The target is a bacterial diamine N-acetyltransferase.

Target sequence: MFIKDKTITLRCAEPDDAELIFRWENDRGIWRVSGTHVPYSRFQIEQFLLGNNDLVTAKQLRLMINLNETGESIGCVDIFDYDGINQRAGLGILIDKEHRQQGYAKAALALCIEYLFHDVLLHQVYCSIDETNTESQRLFESLGFELCGKRKDWLKTNERYLDVFEYQLIKEYTNGQNRNKASQ

Starting minibinder sequence: EELSPEMAAFERFRAEFDRAAVAFEADPDGEISPELVRALADIIQLFGEHGPRNPELAEAVRAFYREQKERHGDRFYELKRFAAAELQRREQ

This is the structural model for those sequences.
Amino acid sequence: MFIKDKTITLRCAEPDDAELIFRWENDRGIWRVSGTHVPYSRFQIEQFLLGNNDLVTAKQLRLMINLNETGESIGCVDIFDYDGINQRAGLGILIDKEHRQQGYAKAALALCIEYLFHDVLLHQVYCSIDETNTESQRLFESLGFELCGKRKDWLKTNERYLDVFEYQLIKEYTNGQNRNKASQ
Amino acid sequence: EELSPEMAAFERFRAEFDRAAVAFEADPDGEISPELVRALADIIQLFGEHGPRNPELAEAVRAFYREQKERHGDRFYELKRFAAAELQRREQ
């Protein structure tokens, strides 16, 4: 599966990506949204990628972000907590330190959202962003995500608990479609 | 001289996979047999259980995966989805 624009391609992560993913997941300088605090071992990552990286059966899908010009992998998008009944999923993203703030995260998320809304047919996507990550809040707002809630003291740190902002993006339907299908 | 128990298990599961794969290869639109699914699930499970302590096994499974991906393309990913469901069932 390949989802692309002029600059980047999203592709399914493969077992051979496990070493790179492992280094990103354990790099304190990595920029990420909606990631785990407990790093998986390289073999745990590889095991997942060997067995299944599939939205339906594993309820998650990891996509690598590749630069079209070089073929280099610069980050990944995570689709998680897939719920086919309620037509929703969570999104996470990470970008390699050297490729931050060049528009790649926005481009990758836009491609992923297009795929989820038009091929997977989700009704909405969501993400969770801690209160200190104002850059990410702006990024997701620029993609049309709306603040829908706040969870107080959701993340423990060494110094204090952090609030987490919840954002959602509901698919917009064009010409003759009704967002509130269940109301009929 | 003798294979480690883990490599011996891999060779048995690979043989089961190869045997069950004859029908899979002969009919691109045919059913994916439960035997083929179980054999793939067994190989993946063996990697998870013993791969960290057995570099030879880990590389054998990696090479097997690359071979199947190259040989079968999209059909291999279909088979993987069934193997994933089988692995989930084993954990319950």

All structures and binding effects described here are computational predictions, not experimental measurements.

Candidate 1: Is the I44F+K69V variant predicted to bind less or more avidly than the starting binder?

Result: More avidly. In binder helix 2, F44 lies against target L50 and G51 as isoleucine does, perhaps covering them more fully with its ring. In helix 3, K69V gives up a salt bridge to target E14 and leaves no stable contact. Neither mutation can be credited alone. Both enter the parent sequence, the best design so far, on which the next candidate is built.

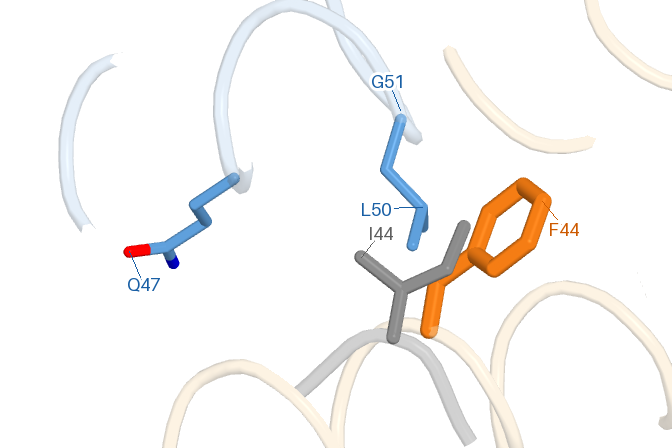
Binder mutation I44F, with the old side chain gray, the new one orange, and target Q47, L50 and G51 blue. Here and below, any dashes link polar atoms that lie close in one sampled model; the description keeps to bonds found in a majority of the models.

Candidate 2: Is A83V bad news for binding?

Result: No, predicted binding rises. Neither alanine nor valine at this helix 4 position keeps contact with the target. Nearby, binder L87 gains packing against target G51, while binder K80 and R81 lose theirs against target L50 and D54, respectively. The benefit may be indirect, through how the helix sits. A83V joins the parent sequence.

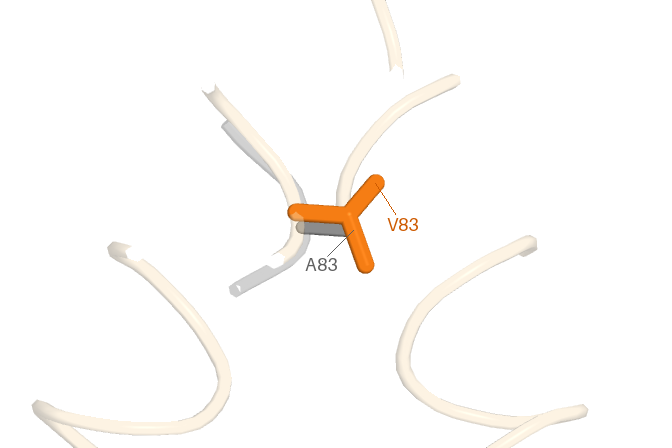
Binder mutation A83V, with no target residue near enough to draw.

Candidate 3: Is the F47L variant likely to gain or lose affinity?

Result: Likely to lose a great deal. Binder F47, in helix 2, rests against target F43, E46, Q47 and L50, whereas leucine keeps only F43 and L50. Hydrophobic character alone apparently cannot replace the broad aromatic ring.

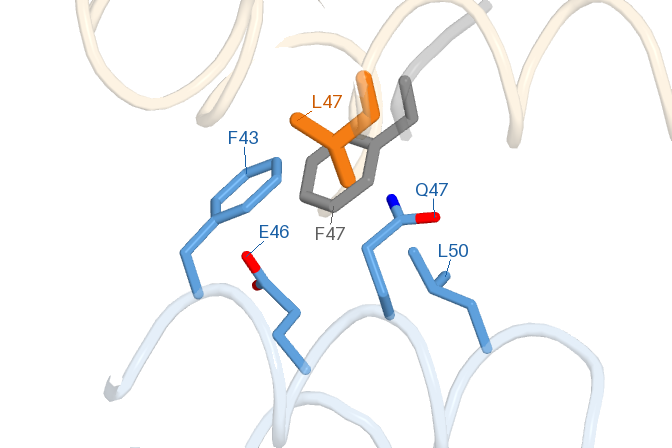
Binder mutation F47L beside target F43, E46, Q47 and L50.

Candidate 4: What would you expect F47S to do to binding strength, if anything?

Result: Probably weaken it. Serine only grazes target F43, Q47 and L50 and loses E46, although binder F44 gains a backbone hydrogen bond to target Q47. Lost ring packing plausibly explains the decline, but size cannot be the whole story, since serine costs less than leucine.

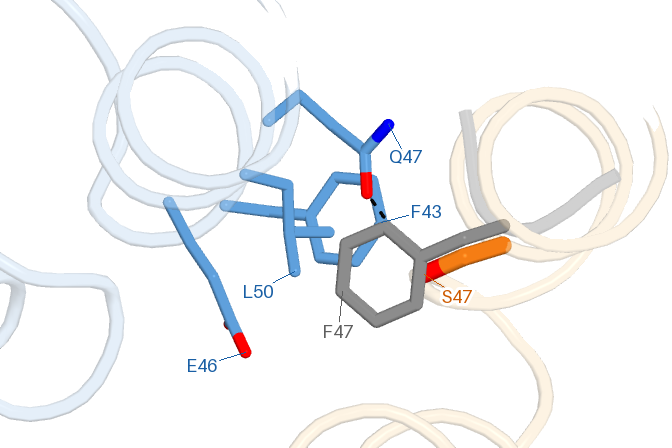
Binder mutation F47S with target F43, E46, Q47 and L50.

Candidate 5: Would F47K hurt how the binder sticks to the target?

Result: Yes, it is predicted to hurt badly. The variant cannot be placed reliably, so its contacts are unknown. A flexible, charged side chain is presumably a poor substitute for a ring against hydrophobic target F43 and L50.

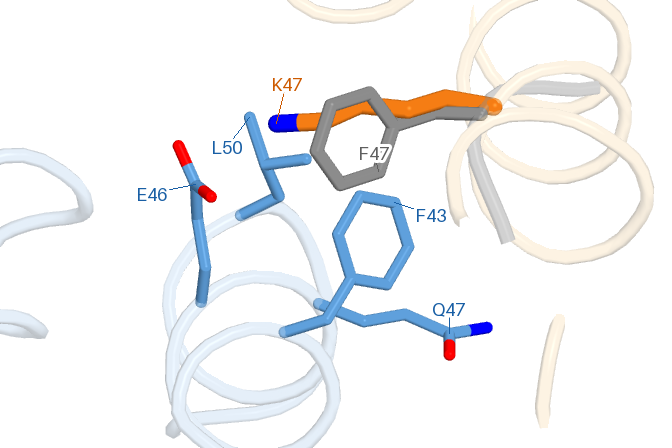
The F47K variant laid onto the parent's pose, with target F43, E46, Q47 and L50.

Candidate 6: Should the G48K variant bind less or more avidly than the parent sequence?

Result: About as avidly, by prediction. Binder G48, in helix 2, brushes target F43 and Q47, while lysine packs against that glutamine. The extra packing brings no clear benefit, and the parent sequence keeps glycine.

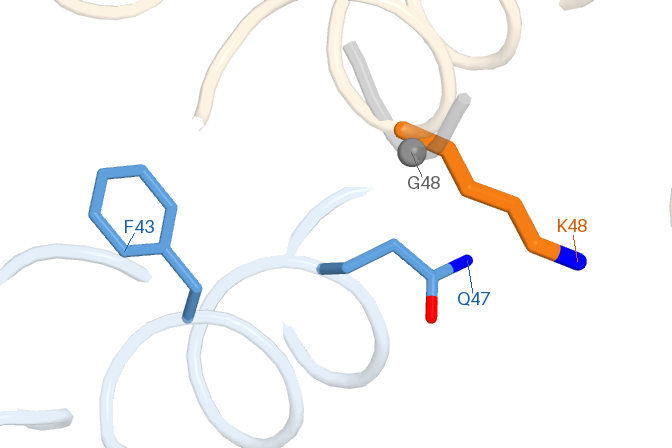
Binder mutation G48K near target F43 and Q47.

Candidate 7: Does R66Q spell trouble for binding?

Result: Yes, predicted binding suffers greatly. Binder R66, in helix 3, forms a salt bridge with target D16, which neutral glutamine hardly reaches. The binder also shifts, and its R62 stops packing against target E46. The charge pair may therefore help hold the whole binder in position.

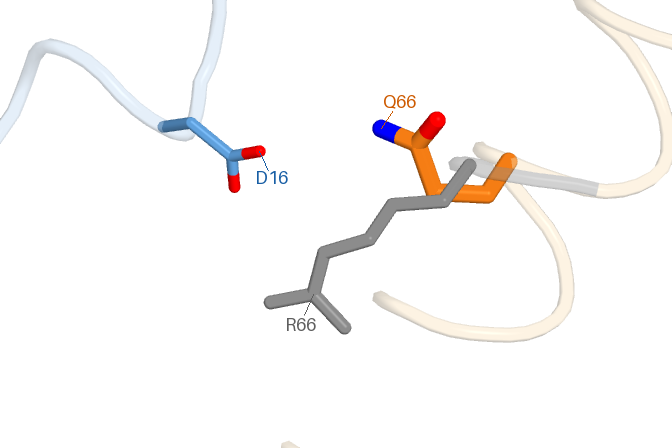
Binder mutation R66Q beside target D16.

Candidate 8: Would you judge the Q45R variant likely to gain or lose affinity?

Result: Likely neither; affinity probably holds. Neither glutamine nor arginine at this helix 2 position makes lasting contact with the target, which may be why the added charge matters little. The mutation is not kept.

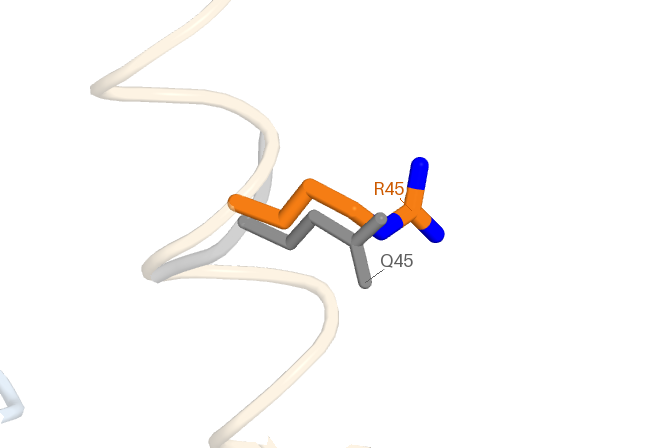
Binder mutation Q45R, with no target residue close enough to show.

Candidate 9: What effect, if any, would you expect from A84E?

Result: Much weaker predicted binding. Binder A84, in helix 4, lightly touches target G51, N52, D54 and T57, and the glutamate variant has no dependable pose. A longer, acidic side chain may crowd this spot and repel target D54.

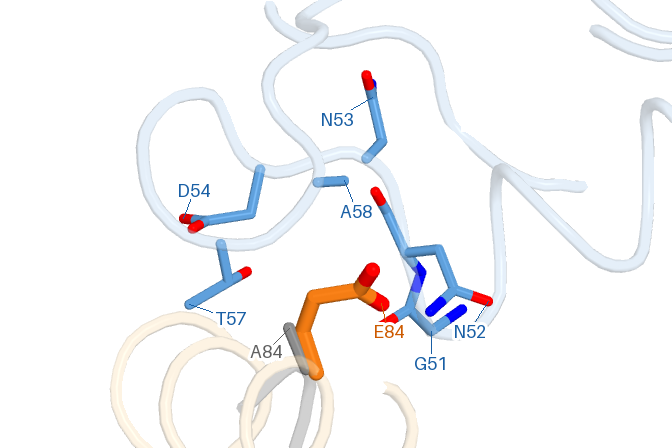
The A84E variant laid onto the parent's pose, with target G51, N52, N53, D54, T57 and A58.

Candidate 10: Would G51W+P52F hurt the binder's hold on the target?

Result: Yes, it is predicted to hurt severely. In the parent's helix 2, G51 skims target F43 and P52 packs against it. With two bulky rings there, no reliable placement emerges. Crowding or an altered backbone could be responsible, and neither mutation can be blamed alone.

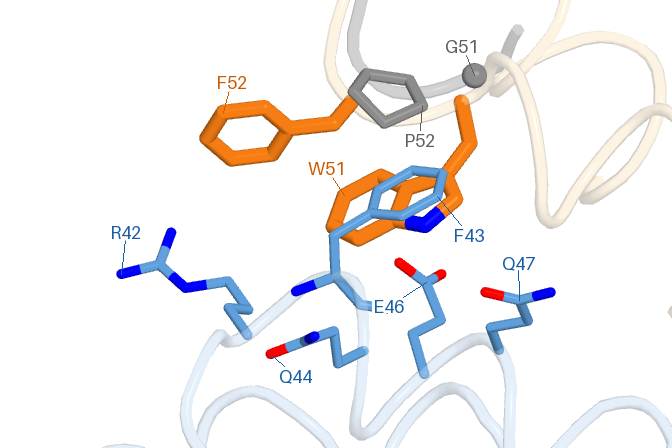
The G51W+P52F variant laid onto the parent's pose, with target R42, F43, Q44, E46 and Q47.

Candidate 11: Is the A84M variant expected to bind less or more avidly than the parent sequence?

Result: Less avidly, by prediction. Methionine replaces alanine's light contacts with packing against target G51, and binder R81 gains packing and a salt bridge with target D54. However, binder K80 loses its hydrogen bond to the target L49 backbone, and binder L87 leaves target G51. Together with A84E, this suggests that binder position 84 suits a small residue.

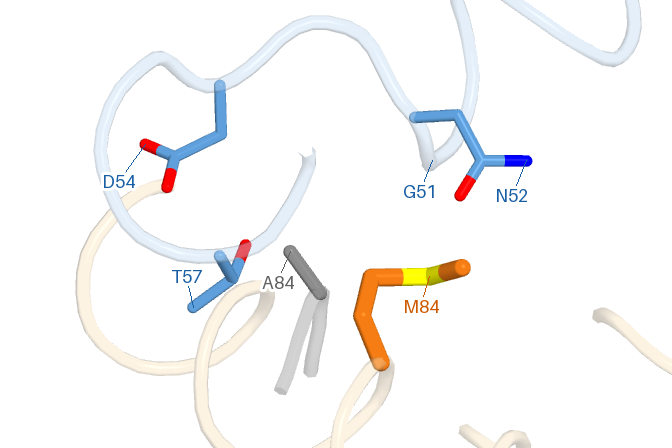
Binder mutation A84M among target G51, N52, D54 and T57.

Candidate 12: Is F44A bad news for binding?

Result: Yes, predicted binding falls sharply. Alanine removes the ring that covers target L50 and G51, and the binder's placement becomes uncertain. Substantial nonpolar bulk seems to matter at binder position 44.

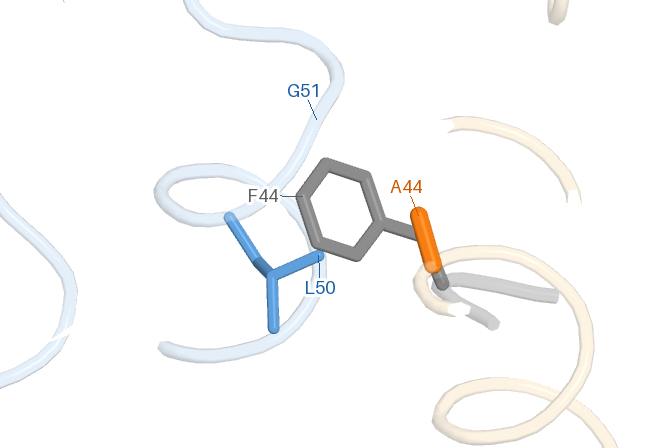
Binder mutation F44A beside target L50 and G51.

Candidate 13: Is affinity likely to rise or fall with F44Y+F47H?

Result: Likely to fall. Binder Y44 still packs against target L50 and G51, and both it and binder G48 gain backbone hydrogen bonds to target Q47. Binder H47 retains packing with target F43, E46 and L50, loses it with Q47, and hydrogen-bonds to E46 and Q47. The new bonds may not repay the cost of stripping water from more polar rings, though the two mutations' effects cannot be separated.

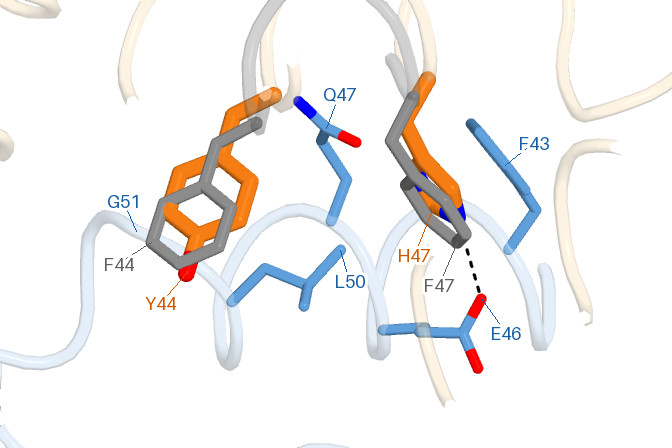
Binder mutations F44Y+F47H with target F43, E46, Q47, L50 and G51.

Candidate 14: How, if at all, would you expect R62K to change binding strength?

Result: It probably weakens it. Lysine at this helix 3 position preserves arginine's packing and salt bridge with target E46, and binder R81 gains packing against target D54. These contacts do not explain the decline.

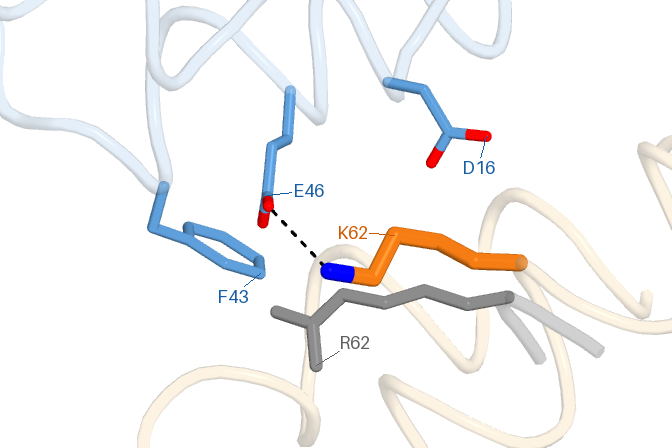
Binder mutation R62K near target D16, F43 and E46.

Candidate 15: Would F44L+R62L hurt how well the binder sticks?

Result: Yes, it is predicted to hurt. Binder L44 keeps target L50 but loses G51, while binder L62 trades the salt bridge and packing with target E46 for packing against target L50. Binder R81 gains contact with target D54. The missing ring, the missing charge or both could account for the loss.

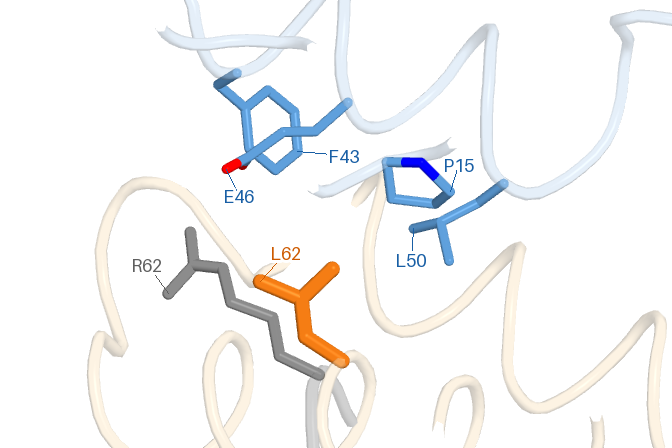
Binder mutation R62L with target P15, F43, E46 and L50.

Candidate 16: Should the P52E variant bind less or more avidly than the parent sequence?

Result: More avidly, by prediction. Glutamate packs against target F43, as proline does, and binder R62 loses packing with target E46 while keeping the salt bridge. No new contact accounts for the gain, though replacing proline may ease the backbone of helix 2. P52E is kept.

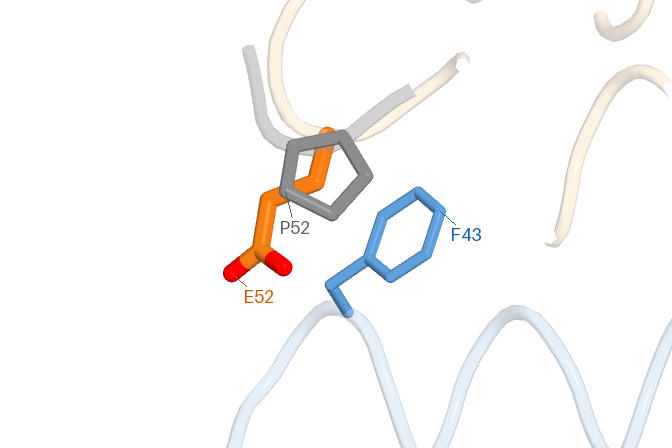
Binder mutation P52E beside target F43.

The best design overall carries I44F+P52E+K69V+A83V and is predicted to bind far better than the starting binder, with a confidently modelled interface.

Final sequence: EELSPEMAAFERFRAEFDRAAVAFEADPDGEISPELVRALADIFQLFGEHGERNPELAEAVRAFYREQVERHGDRFYELKRFVAAELQRREQ

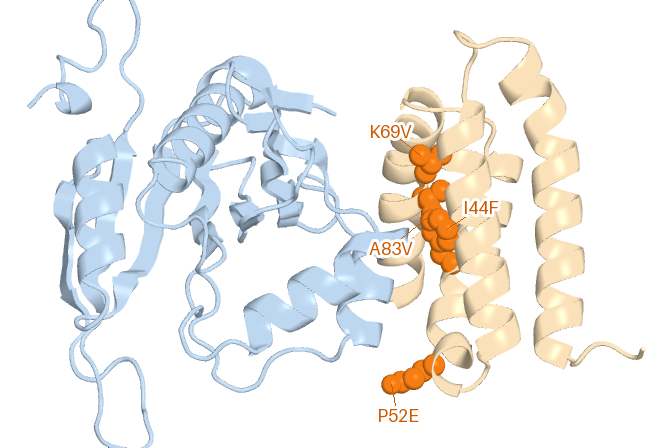
The final complex, with the target pale blue, the binder pale orange, and side chains that differ from the start as orange spheres.

For this target, the predictions favor a binder with phenylalanine at position 44, over target L50 and G51, and at position 47, across target F43, E46, Q47 and L50. They also favor arginines at binder positions 62 and 66, paired with target E46 and D16, along with glutamate at 52, valine at 83 and a small alanine at 84. In the final model, binder Y65 and Y77 hydrogen-bond to target E14, and binder K80 to the backbone of target L49 and L50, although no candidate changes these three binder residues.

The predictions argue against replacing binder F47, cutting F44 down to alanine, swapping out either arginine (even for lysine at 62), enlarging A84, or placing bulky rings at both 51 and 52. They favor preserving the aromatic packing and the two salt bridges over simply adding contacts.